# Nanobody design against a Clostridium sigma-70 family sigma factor

The binder covers a helical surface of this RNA polymerase sigma factor, where nonpolar and aromatic side chains lie among acidic and basic ones. All structures and binding outcomes here come from computation, and none is an experimental finding.

Target sequence: MSSRIKDKKIENIVSMYYADMQNAEAYESKVRYYNENKHRMKRDFTKEIQDIKEIVSEIRFKNKHLEEIINSLAPEEKKYVELKYKCKFSVTQIEDKMYIKDRSYYRIRKKILNHLDSALYLN

Starting nanobody: QVQLQESGGGLVQAGGSLRLSCAASGRPFKLYAIGWFRQAPGKEREFVTAISQLGWSTNYADSVKGRFTISRDNAKNTAYLQMNSLKPEDTAVYYCAGGLLGSSPDSDSYSYWGQGTQVTVSS

Backbone model:
């Protein structure tokens, strides 16, 4: 696998991780809504909450290994990963938010992609 | 793991309607967002529509908005694609796909794929 193709695959994996976790968070938010409003709505939401918990459990189980890898990153690296793959900011926006310029940006990007390649063991 | 099987394809006149079904077995259907993709001869597979695990979110390709409707019945482990006002350019093999990301248009978001069902729209 070429370095360019491997980097793209890693970026897709991380982007999908954040999308999956956002989906799980949206479901968890609905559980809070049901709990906060159950007395007003005069309904039993037990089945809905159970279904949501099963869905969230599946999402979090699938993503547990990548979550551990991301949580182990250095603070600067973790910030970059969130800005780029979770928030989807442009190079310029990331440079502004991290107070860095092109040279530092691409050095950090390469370091992170190499770290994720090694940790994910993507054969 | 979940197994998916499409049905309901066939030959229909332009302006007509078809309803495709995607039946699941193996794991609870509610765990999976469901996408429909299609591939015409000589073309790349393209996104048609998707629905999240509990049906709260849907996504439609621009080319099918207003004509196609995705739905699901988790009690029957089945998703449906109602196709109305069919056009010859809708002719393709239609694939059902399952994944954990709600209503994603990206085929890489889906881990489980059916074998496809042929839809042919005559002029």

Both chains are numbered sequentially, without an antibody numbering scheme. Each mutant is made from the current lead, initially the starting nanobody, and compared with it.

## 1. W to M at position 56

With W to M at position 56, the binder ends up binding worse in the prediction. The CDR2 tryptophan lies against target Y27, K30 and I52, whereas methionine keeps only K30. A thin, flexible chain probably cannot replace the broad ring in this pose.

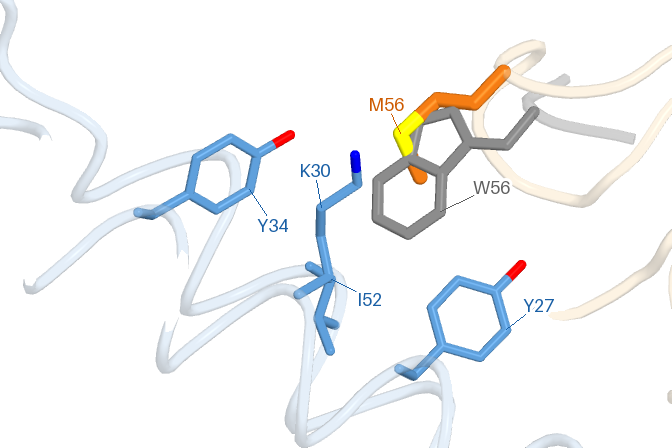
W to M at position 56 near target Y27, K30, Y34 and I52, with the old side chain gray, the new one orange and target residues blue. Each close-up shows one of several predicted models, with close polar atoms joined by dashes; the description keeps to bonds found in a majority of the models.

## 2. Q to R at position 53

For predicted binding, Q to R at position 53 is highly detrimental. The CDR2 glutamine hydrogen-bonds to target Y27 and rests against Y27 and I55. The mutant has no reliable pose, perhaps because a longer, charged side chain fits poorly on this largely nonpolar patch.

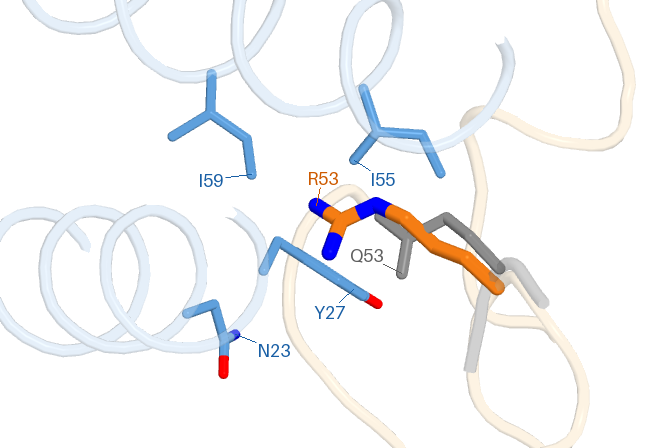
Q to R at position 53, with target N23, Y27, I55 and I59.

## 3. L to H at position 54

Modelled engagement of the target wanes sharply with L to H at position 54. This CDR2 leucine touches target Y27 and I55, and with histidine the binder cannot be placed confidently. A rigid, polar ring may be a poor substitute for an aliphatic contact.

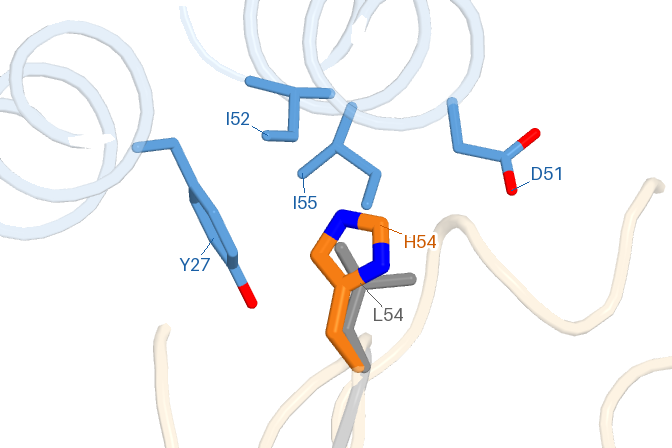
L to H at position 54, overlaid on the earlier pose, with target Y27, D51, I52 and I55.

## 4. W to R at position 56

Relative to the current lead, W to R at position 56 is predicted to bind about the same, and it is not kept. The pose changes: arginine leaves target Y27, K30 and I52 for K47, Q50 and D51, forming salt bridges with D51 and E54 and a backbone hydrogen bond with D51. These polar interactions may offset the lost ring contacts.

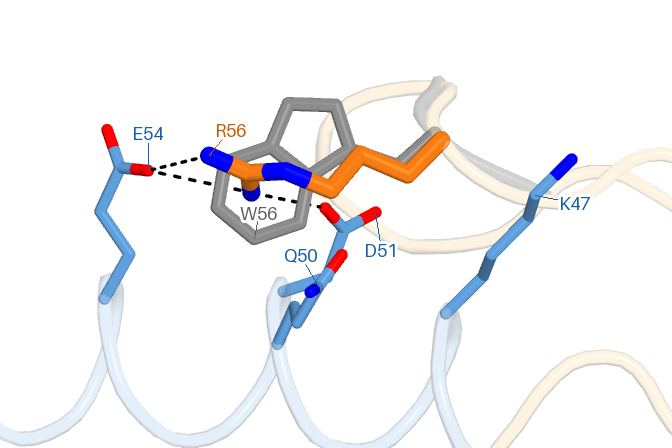
W to R at position 56, with the old binder overlaid on the new pose, near target K47, Q50, D51 and E54.

## 5. L to V at position 31

As for L to V at position 31, the binder ends up with weaker predicted binding. In CDR1, valine retains leucine's contacts with target E54 and I55 and adds E58, so the contacts do not explain the decline.

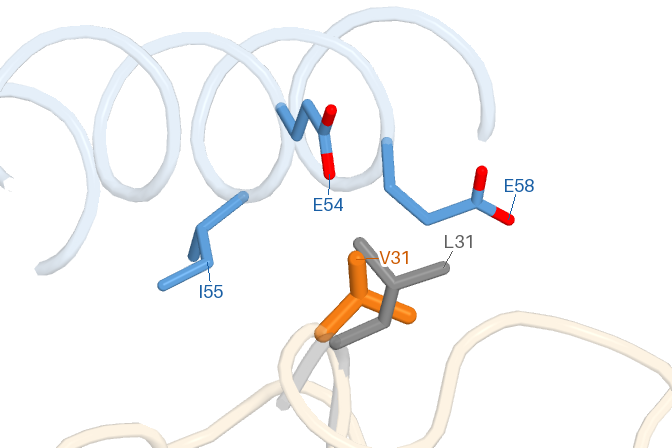
L to V at position 31, with target E54, I55 and E58.

## 6. L to I at position 100

For modelled binding, L to I at position 100 is very damaging. The CDR3 leucine nestles against target E58, I59 and K62 and makes a backbone hydrogen bond with N23. Its isomer yields no dependable pose, which suggests that branching next to the backbone disturbs a close fit.

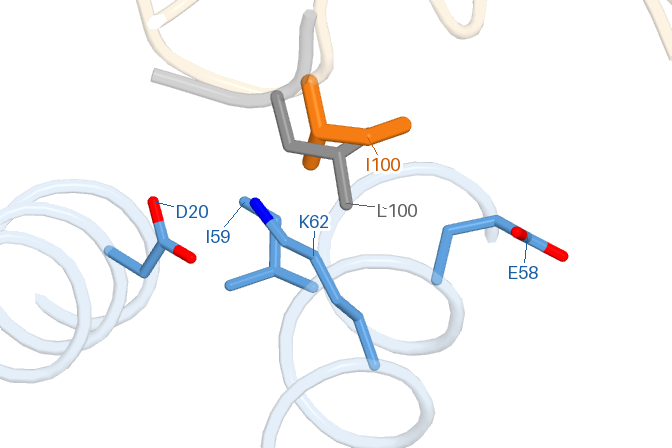
L to I at position 100, with target D20, E58, I59 and K62.

## 7. R to K at position 27 and L to F at position 54

With R to K at position 27 and L to F at position 54, predicted engagement falls steeply. In the current lead, CDR1 R27 forms a salt bridge with target E58, and L54 meets target Y27 and I55. The mutant has no convincing pose. Another ring at 54 is suspect, but the lysine's effect cannot be separated from it.

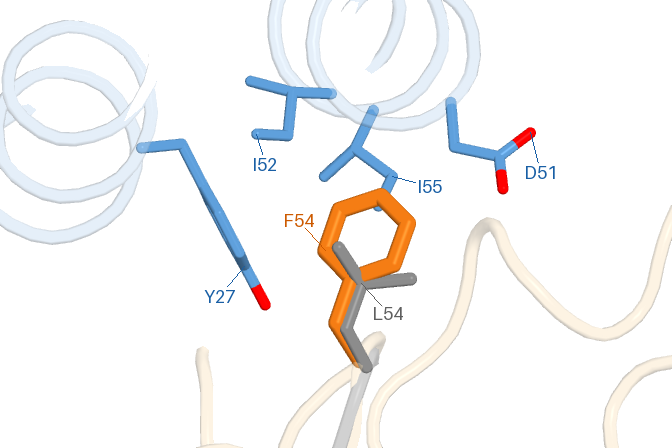
L to F at position 54, overlaid on the earlier pose, with target Y27, D51, I52 and I55.

## 8. S to I at position 109

Against the current lead, S to I at position 109 is expected to bind worse. Both side chains touch target M16 from CDR3, so the extra nonpolar bulk finds no new partner. The contacts leave the loss itself unexplained.

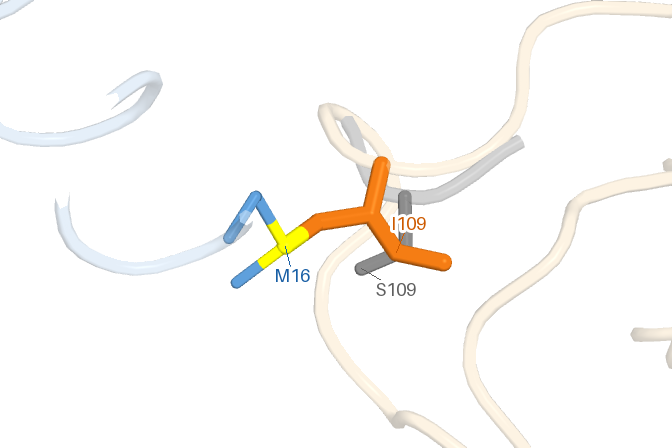
S to I at position 109, with target M16.

## 9. S to G at position 109

With S to G at position 109, the modelled binder ends up binding about as well as before, and the serine stays. Glycine only grazes target M16, while binder L101 gains contact with target D20. Either the serine contributes little or the changes cancel.

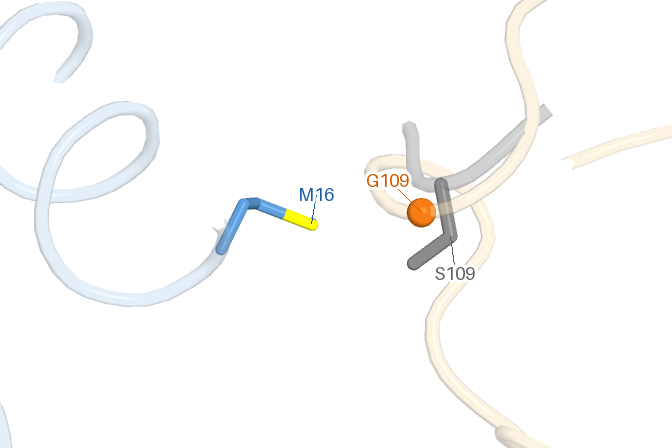
S to G at position 109, with target M16.

## 10. D to E at position 108

For predicted binding, D to E at position 108 is neutral and is not adopted. The CDR3 aspartate hardly reaches target N12, while the longer glutamate hydrogen-bonds to it. Such a bond may gain little over bonding to water.

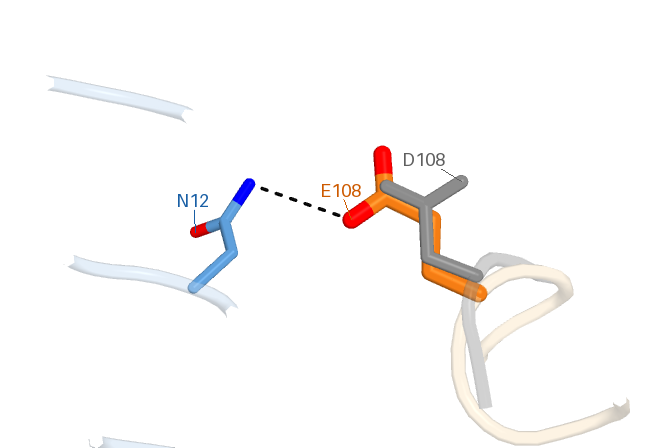
D to E at position 108, with target N12.

## 11. S to Y at position 109

Computed engagement intensifies with S to Y at position 109, and this mutant becomes the current lead. Tyrosine keeps target M16 and extends to A19, although binder L100 loses contact with target E58. Covering more of this nonpolar patch, which isoleucine does not achieve, probably helps.

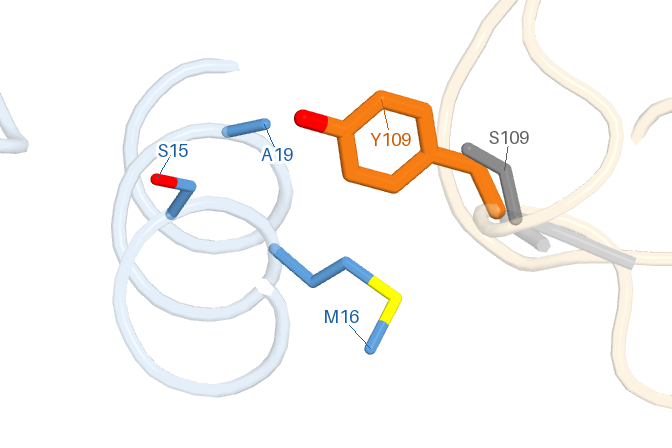
S to Y at position 109, with target S15, M16 and A19.

## 12. L to Q at position 101

Relative to the current lead, L to Q at position 101 is predicted to bind better and is carried forward. Glutamine preserves the contact with target A19 and adds a backbone hydrogen bond with D20. Elsewhere in CDR3, D108 settles against target N12, while Y109 reaches target S15 and hydrogen-bonds to K88. The benefit may come from the whole loop seating better.

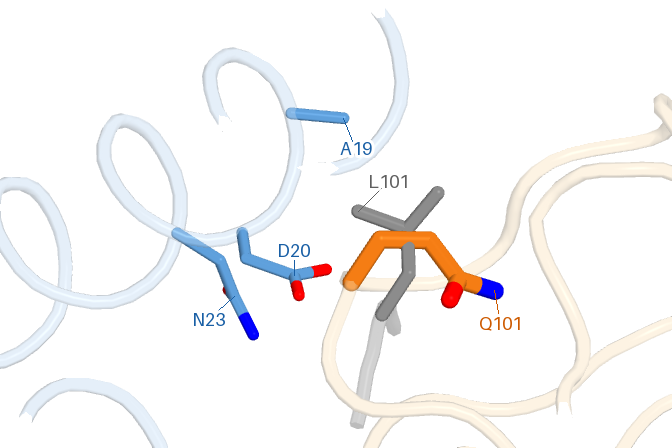
L to Q at position 101, with target A19, D20 and N23.

## 13. L to Y at position 54 and Y to Q at position 109

As for L to Y at position 54 with Y to Q at position 109, the binder ends up far worse in predicted binding. In the current lead, L54 lies against target D51 and I55, and Y109 engages target S15, M16, A19 and K88. No credible pose remains. The result fits a dislike of rings at 54, though losing the tyrosine at 109 could also matter.

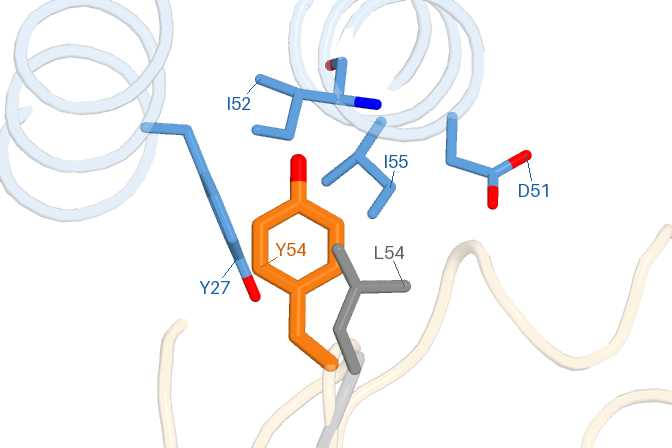
L to Y at position 54, overlaid on the earlier pose, with target Y27, D51, I52 and I55.

## 14. L to P at position 31 and Y to L at position 109

For predicted binding, L to P at position 31 with Y to L at position 109 is beneficial, and both swaps enter the current lead. Proline keeps target I55 and E58 but gives up E54. Leucine keeps target M16 and A19 but loses S15 and the bond to K88, and binder D108 loses a hydrogen bond to target N12. These losses do not explain the gain. Proline may stiffen CDR1, but neither swap is tested alone.

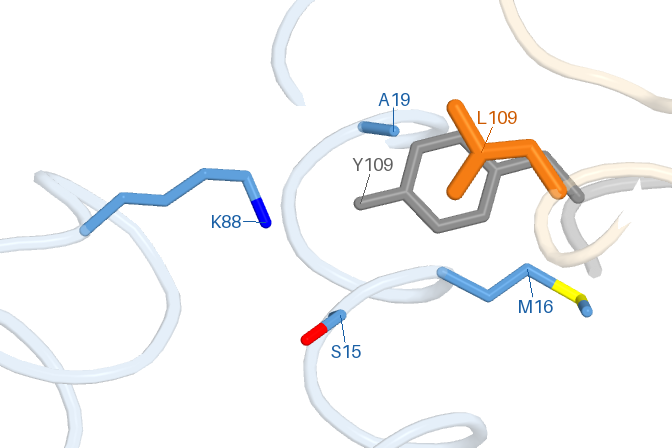
Y to L at position 109, with target S15, M16, A19 and K88.

## 15. S to G at position 103

Modelled engagement strengthens with S to G at position 103, and the swap is kept. Neither residue makes steady contact with the target. However, binder Q53 gains a hydrogen bond to target N23, and binder L109 trades target A19 for S15. Glycine may act indirectly, letting CDR3 take a more suitable shape.

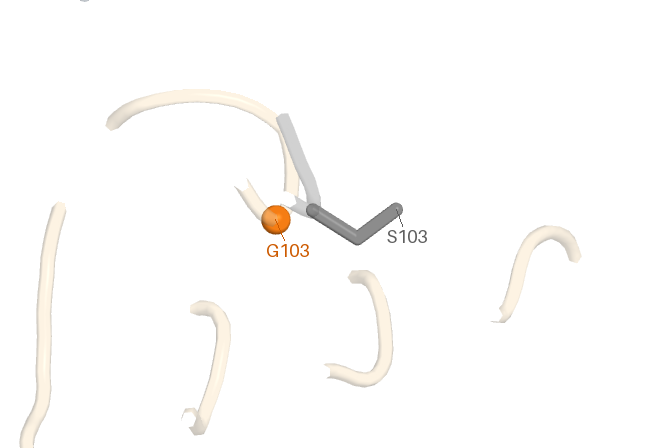
S to G at position 103, with no target residue near enough to draw.

## The final design

The best design carries P31, Q101, G103 and L109. It has a confidently modelled interface and is predicted to bind far better than the starting nanobody.

Final sequence: QVQLQESGGGLVQAGGSLRLSCAASGRPFKPYAIGWFRQAPGKEREFVTAISQLGWSTNYADSVKGRFTISRDNAKNTAYLQMNSLKPEDTAVYYCAGGLQGGSPDSDLYSYWGQGTQVTVSS

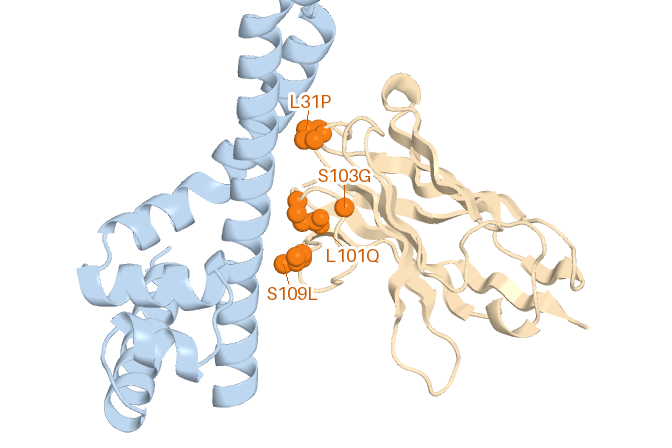
The final complex, with the target pale blue, the binder pale orange and side chains that differ from the start as orange spheres.

## What this target wants

The predictions favor keeping the binder's original core: Q53 bonding to target N23 and Y27, aliphatic L54 against target I55, the broad W56 ring over target Y27, K30 and I52, and L100 against target I59 and K62. Alongside it, binder R27 and K30 supply positive charge for target E58, D51 and E54, though neither is tested alone.

Predicted gains come mainly from CDR3: glutamine at 101 beside target A19 and D20, glycine at 103, and tyrosine at 109 over target M16. Leucine at 109 is favored in combination with proline at 31.

The models argue against arginine at 53, methionine at 56, valine at 31 and isoleucine at 100 or 109. Rings at 54 also look unfavorable, although only histidine is tested by itself.